# Nanobody variants against ammonia monooxygenase

Target, bacterial ammonia monooxygenase: MSGFTRLSAVLEDADGKLFFGCPGCNMLHGLNVLNGLKPDWTWNGDAEKPKFSPSVLVTYRWGPEQAEVRCHSFAREGRIEFFSDCTHALAGKTVDLPSVEDY

Starting nanobody, numbered sequentially along the chain: QLQLVESGGGLVQPGGSLRLSCEASGFTFGHYHSGWYRQAPGKQRELVAFIHLIGPTKYADSVKGRFTISRDNAKNTVYLQMNSLRPEDTAIYYCAASIDSPNFYKIYWGKGTPVTVSS

Predicted complex (target, then binder):
């Protein structure tokens, strides 16, 4: 049995941290929701069309040149809305949340 | 400052084994989610294995049954045991750790350790 519980095609739970796929970063992002840890996000309780508040800012350096990545998004209505300050190709776009199996 | 250093990559024949290590400094792995990702030339980075803060694990379907992620908190190290290696496992393998900050979610990456599987 894996340590992650599938809540829907787009959402997984591991010990109260909820994970969704980010096509901008090509990886899962995990949010503290049900585990009492801070910082936390508010979830609408809908696994099929999740909404999380506030927005999600993910930053890291990646690759041999340590290029800075900025991924700033808002998940709602089962979609992910990327703000224009993202450094990836989906900056400023809105797309459907992908299947968690893709990550 | 948080740093991750991978080691253990190399050249190995199909069917062989390697053990990758990722040693952390500036934090304790037991307080972070961590994992291994890989990227082959011309392909997108993909998850290989992930270990949650308290121990639950997740594996890519392509490696289930062959790879095992583990953590040794005394050595502040996360491992990837890779058995029954195949040419399609050839990639640069990266260690990642994620930390929640007061204002944002942050990911730290190692610089990668190359693995080549070929006869």
């Amino acid at each position: 049995m894996s340590g992650f519980t599938r809540l829907s095609a787009v959402l997984e739970d591991a010990d109260g941290k909820l994970f969704f796929g980010c096509p901008g970063c090509n990886m899962l992002h995990g949010l503290n929701v049900l585990n009492g840890l801070k910082p936390d996000w508010t979830w609408n309780g809908d696994a099929e069309k999740p909404k999380f508040s506030p927005s999600v800012l993910v930053t890291y350096r990646w690759g041999p040149e340590q290029a800075e990545v900025r991924c700033h998004s808002f998940a709602r209505e089962g979609r992910i809305e990327f703000f224009s300050d993202c450094t990836h190709a989906l900056a400023g776009k809105t797309v459907d949340l992908p299947s968690v199996e893709d990550y | 400052q948080l740093q991750l250093v991978e080691s253990g990559g190399g050249l190995v024949q199909p069917g062989g084994s390697l053990r990758l290590s990722c040693e952390a400094s500036g934090f304790t792995f037991g307080h972070y989610h961590s994992g291994w990702y890989r990227q082959a030339p011309g392909k997108q980075r993909e998850l290989v294995a992930f270990i949650h803060l308290i121990g639950p694990t997740k594996y890519a379907d392509s490696v289930k049954g062959r790879f095992t992620i583990s953590r040794d908190n005394a050595k502040n190290t996360v491992y990837l045991q890779m058995n029954s290696l195949r040419p399609e496992d050839t990639a640069i393998y990266y260690c990642a750790a994620s930390i929640d900050s007061p204002n944002f979610y942050k990911i730290y990456w190692g610089k990668g350790t190359p693995v080549t599987v070929s006869s």

All structures and binding outcomes here are computed predictions, not measurements.

## CDR3 and CDR2 along the target's strands

Q: What does I107->K, in CDR3, do to the starting design?

A: The predicted effect is strongly negative, so the start remains the incumbent, the best design so far. I107 rests against the target's M27, V58 and Y60 and forms a backbone hydrogen bond with its T59. The variant cannot be placed reliably on the target, probably because a charged lysine is costly to bury among these hydrophobic groups.

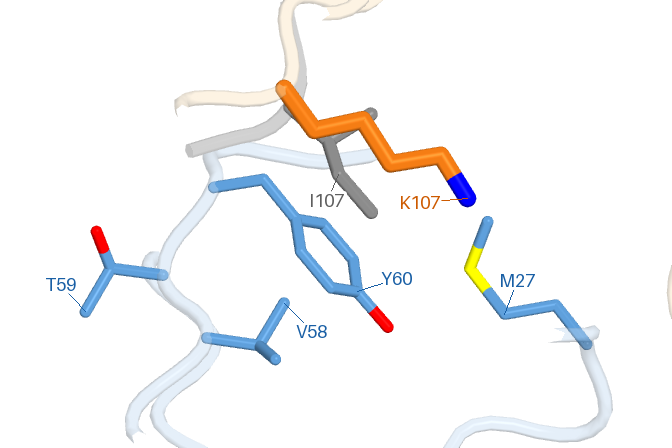
I107->K, overlaid on the earlier pose beside target M27, V58, T59 and Y60, with the old side chain gray, the new one orange and target residues blue. Dashes in these pictures mark polar contacts in a single prediction; the text goes by what most predictions agree on, which may be fewer bonds.

Q: How does K58->R + P102->V + I107->D, spanning CDR2 and CDR3, fare?

A: This variant is expected to be a weaker binder and is dropped. In the incumbent, K58 forms a salt bridge with target E12 and lies against F4 and L28, while P102 only grazes target P39. The variant has no dependable pose. Aspartate in the hydrophobic site of I107 is a plausible cause, but the mutations cannot be separated.

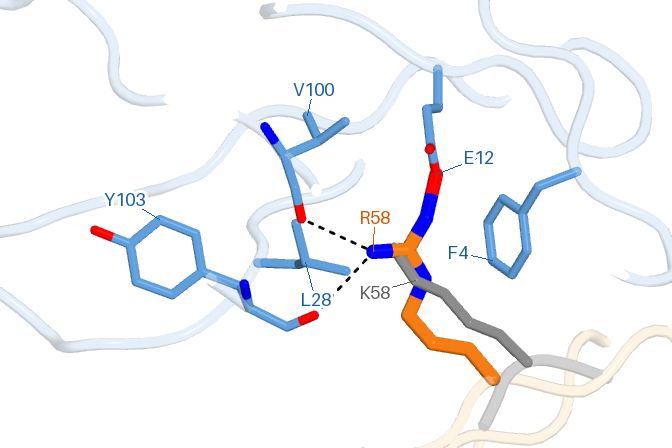
K58->R with target F4, E12, L28, V100 and Y103.

## CDR1 and CDR2 around target K17

Q: What follows from Y32->D + H33->I in CDR1?

A: A much stronger binder is expected, and it becomes the incumbent. Binder position 32 has no lasting target contact before or after, while I33 keeps the histidine's contact with target K17 and adds F19. In CDR2, F50 reaches target L28, H52 meets target K17 and T57 gains a backbone hydrogen bond with target S2, though P56 leaves target G3. The loops may sit better together, but neither mutation can be credited alone.

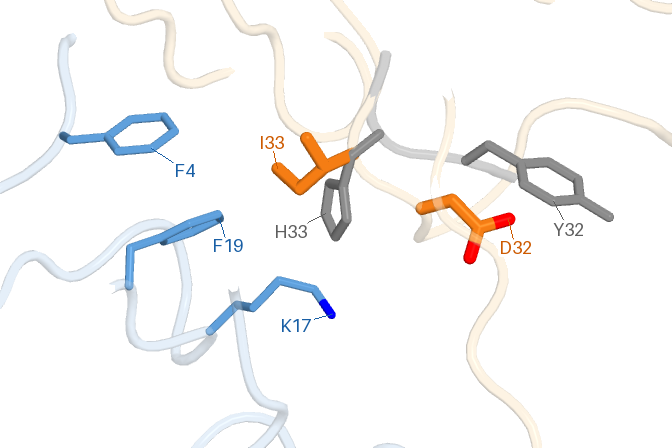
Y32->D + H33->I with target F4, K17 and F19.

Q: What about H52->D in CDR2 + S101->D in CDR3?

A: The predicted effect is negative, and the incumbent stays. H52 fits against the target's A14, D15 and K17 and hydrogen-bonds to D15, whereas D52 only brushes K17. Binder T57 loses its backbone bond to target F4, although I54 gains contact with target D15. Position 101 skims target P39 either way. Losing the ring and putting an acid near D15 may explain the decline.

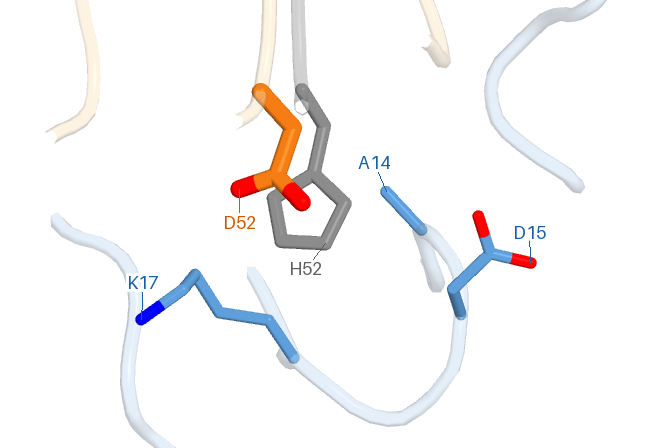
H52->D with target A14, D15 and K17.

## CDR3 near target P39 and W41

Q: Does D100->N + S101->R in CDR3 make a difference?

A: Predicted binding is about the same, and the pair is not kept. N100 preserves the aspartate's hydrogen bond to target N32 and contact with P39, but gives up the salt bridge with K17. Binder R101 only grazes target P39 and W41. That salt bridge therefore seems to contribute little.

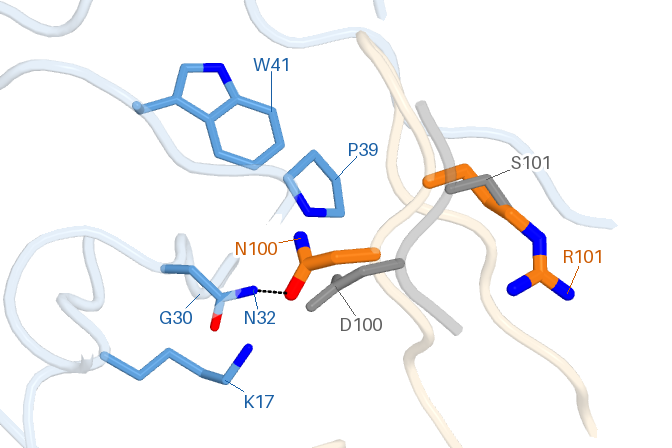
D100->N + S101->R with target K17, G30, N32, P39 and W41.

Q: And D100->L by itself?

A: The predicted effect is neutral, so D100 stays. Leucine trades the polar links to target K17 and N32 for nonpolar contact with W41, while still touching P39. Elsewhere, binder R45 gains a hydrogen bond to target Y60, and CDR2 contacts shuffle around target G3, A14 and D15. The gains and losses may cancel.

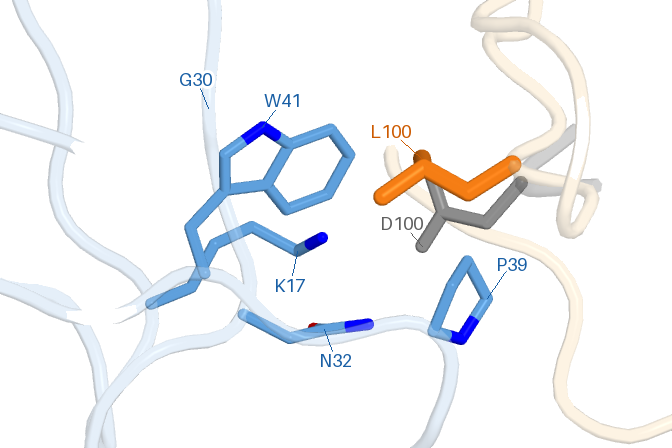
D100->L with target K17, G30, N32, P39 and W41.

## Packing by CDR2 and CDR3

Q: What happens with K58->N in CDR2 + S101->G + Y105->L in CDR3?

A: The variant is expected to be a much weaker binder and is set aside. It lacks the lysine that pairs with target E12 and the tyrosine ring that lies on target H29 and V58, while S101 had hardly any contact to lose. No reliable pose emerges. Losing the charge pair or the ring could be responsible, and glycine may also loosen the loop.

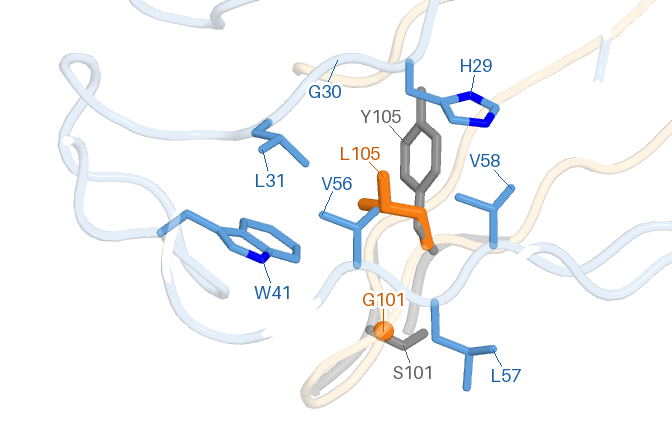
S101->G + Y105->L with target H29, G30, L31, W41, V56, L57 and V58.

Q: How does F50->I, in CDR2, compare?

A: The predicted effect is positive, and I50 is carried forward. Both side chains touch the target's F4 and L28, so the contacts do not explain the gain. The smaller, branched isoleucine may simply fit this hydrophobic spot more comfortably.

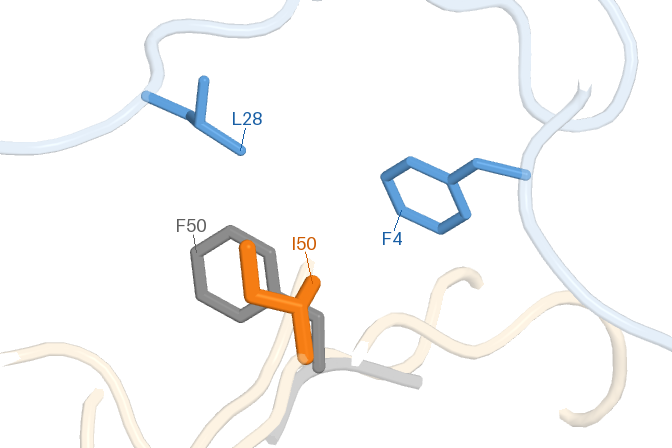
F50->I with target F4 and L28.

Q: What does F104->T do in CDR3?

A: No real change in binding is expected, and F104 is retained. Its ring leans on target L57, which threonine scarcely reaches. The variant also brings binder D61 near the like-charged target E101. Since neither change shifts the outcome, the ring's contact appears dispensable.

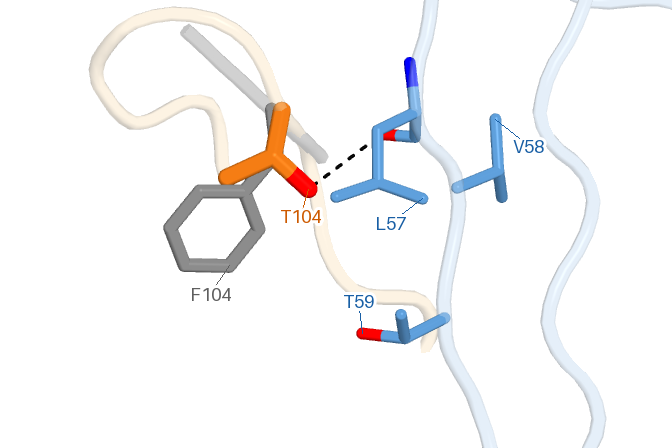
F104->T with target L57, V58 and T59.

## The CDRs and the target's loops

Q: What comes of G55->I + T57->N in CDR2?

A: A much weaker binder is expected, so the incumbent holds. G55 only skims target S2, while I55 reaches G3, A14 and D15. However, the backbone hydrogen bonds from T57 to target S2 and F4 disappear, leaving N57 just brushing G3. Binder H52 and P56 lose contacts too. Glycine permits backbone shapes that isoleucine resists, so the loop may be distorted, though either mutation could be the cause.

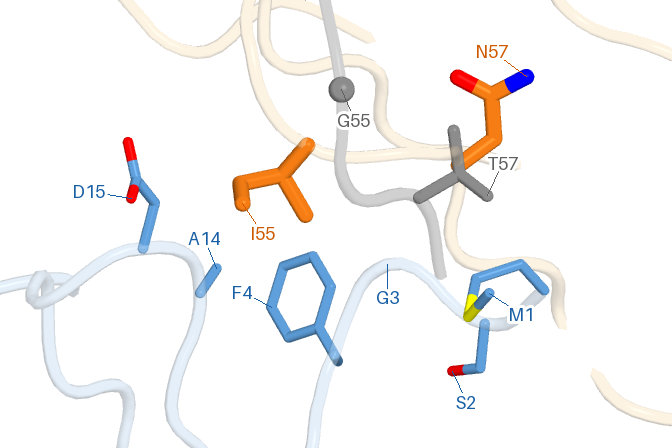
G55->I + T57->N with target M1, S2, G3, F4, A14 and D15.

Q: What if D100->G removes a CDR3 side chain?

A: The predicted effect is negligible, and the incumbent is unchanged. D100 hydrogen-bonds to target N32 and touches P39, whereas glycine makes no lasting contact. Together with the asparagine and leucine variants, this suggests that position 100 is tolerant.

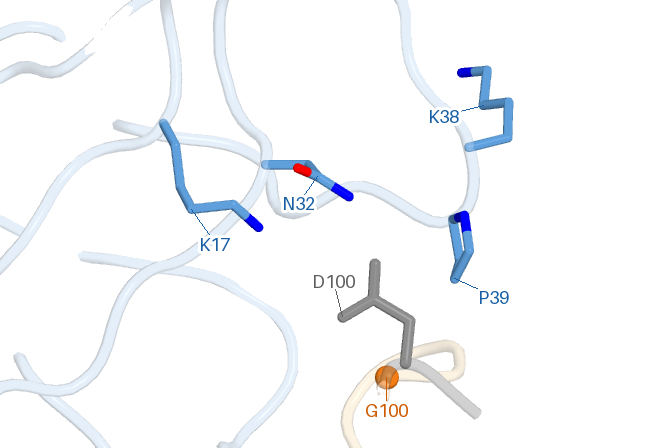
D100->G with target K17, N32, K38 and P39.

Q: Where does P56->Q in CDR2 + K106->F in CDR3 rank?

A: It is expected to be a weaker binder and is not adopted. P56 nestles against target F4, A14 and D15, while glutamine only grazes G3 and F4. Binder T57 loses its backbone bond to target S2, and I33 leaves target K17. Position 106 gives up just a faint contact with target T59, so losing proline's packing and rigidity seems the likelier cause.

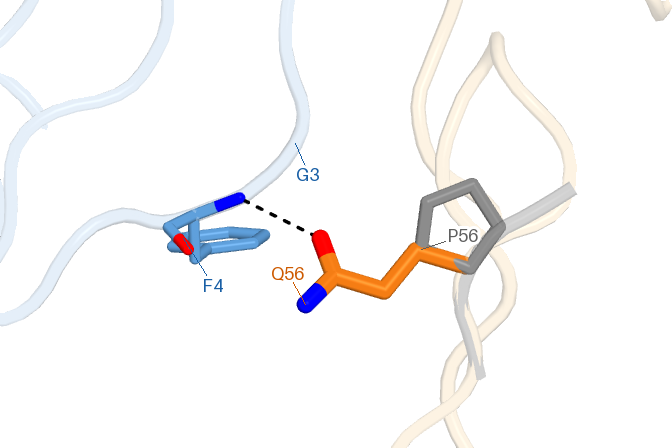
P56->Q with target G3 and F4, the earlier binder overlaid on the variant's pose.

Q: What is the result of I33->H + L53->R + D100->L, one mutation in each CDR?

A: The predicted effect is positive, making this the incumbent. H33 keeps the contacts with target K17 and F19. R53 reaches target L37, where L53 had no steady partner, and L100 exchanges the hydrogen bond to target N32 for contact with W41 alongside P39. Binder D32 now forms a salt bridge with target K17, while P56 leaves target D15. D100->L alone was neutral earlier, so the gain may come from the other mutations or the combination.

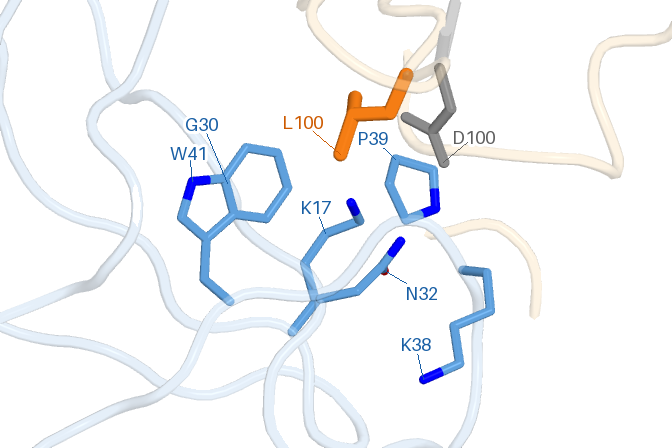
D100->L with target K17, G30, N32, K38, P39 and W41.

## CDR3 at target H29 to L31, with CDR1 and CDR2

Q: How does D32->Y in CDR1 + Y105->N in CDR3 turn out?

A: The predicted effect is strongly negative, and neither mutation is kept. Y32 cannot make the salt bridge to target K17. N105 retains the backbone bonds to target L57 and T59 and the contact with V58, but loses tyrosine's packing against H29, G30 and L31 and its hydrogen bond to the G30 backbone. The nanobody shifts, and its H33, I50 and T57 lose contacts. Both replaced side chains may help hold the pose.

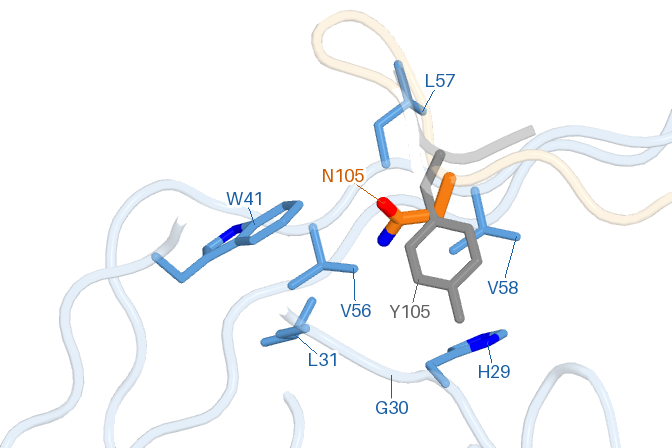
Y105->N with target H29, G30, L31, W41, V56, L57 and V58.

Q: And D32->Y + H33->I + Y105->N, in the same loops?

A: This too is expected to be a much weaker binder than the incumbent, which stays. Its placement is too uncertain to describe new contacts. Histidine and isoleucine at position 33 have each touched target K17 and F19 in favorable designs, so suspicion falls more on the loss of binder D32 and Y105.

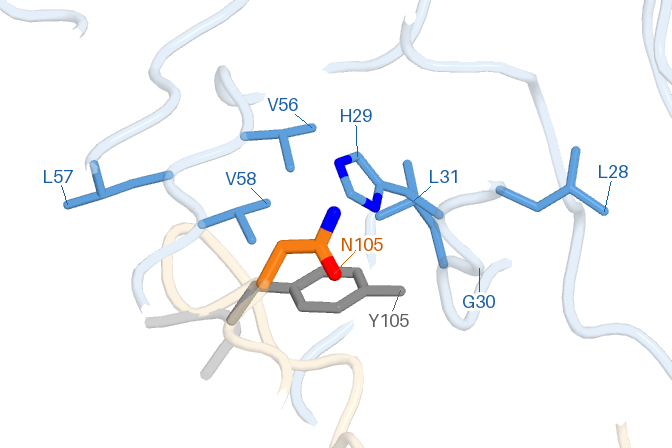
Y105->N, overlaid on the earlier pose, with target L28, H29, G30, L31, V56, L57 and V58.

Q: What does I50->F + R53->V in CDR2 + Y105->R in CDR3 do?

A: It has a large negative predicted effect and is discarded. F50 touches target F19 as well as F4 and L28, but V53 no longer reaches target L37. R105 keeps only the backbone bonds to target L57 and T59. Binder T57 also loses its bonds to target S2 and F4, and K58 its packing against target E12. Phenylalanine at 50 already ranked below isoleucine, so the missing tyrosine may be only part of the cause.

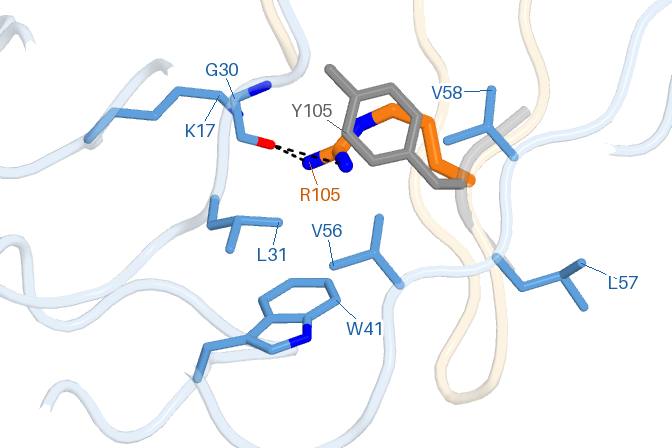
Y105->R with target K17, G30, L31, W41, V56, L57 and V58.

## The whole interface

The best design overall carries Y32->D + F50->I + L53->R + D100->L, with position 33 back at histidine. It is expected to be a much stronger binder than the start, and its interface is predicted with confidence.

Its sequence: QLQLVESGGGLVQPGGSLRLSCEASGFTFGHDHSGWYRQAPGKQRELVAIIHRIGPTKYADSVKGRFTISRDNAKNTVYLQMNSLRPEDTAIYYCAASILSPNFYKIYWGKGTPVTVSS

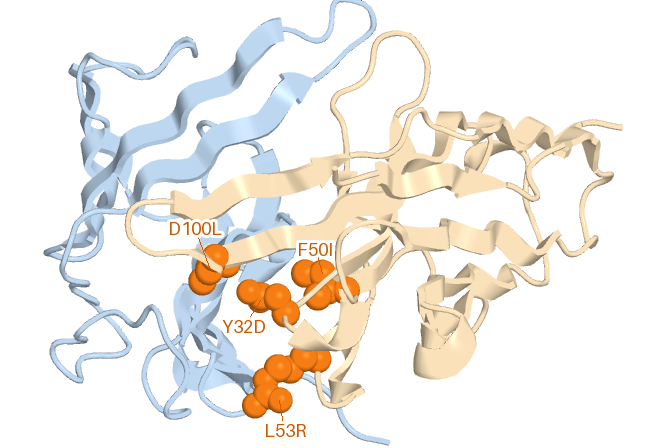
The whole complex, with the target pale blue, the binder pale orange and the side chains that differ from the start as orange spheres.

The predictions favor a CDR3 whose backbone pairs with target L57 and T59, with a hydrophobic side chain at 107 against target M27, V58 and Y60. They also appear to favor tyrosine at 105, although it was only replaced alongside other mutations. Binder framework residues Y37, R45, L47, Y94 and W109 extend the interface but were never varied.

In CDR2, the predictions prefer isoleucine to phenylalanine at 50. Combined mutations suggest keeping histidine at 52, lysine at 58 opposite target E12, and the G55, P56 and T57 stretch that runs along target S2 and F4. An acid at 32 near target K17, histidine or isoleucine at 33, and arginine at 53 belong to favorable combinations, without individual proof.

Binder positions 100 and 104 tolerate the changes tried. The changes to avoid are a charge at 107 and, less certainly, an acid at 52, loss of the ring at 105, or anything that disturbs the backbone pairing of binder T57.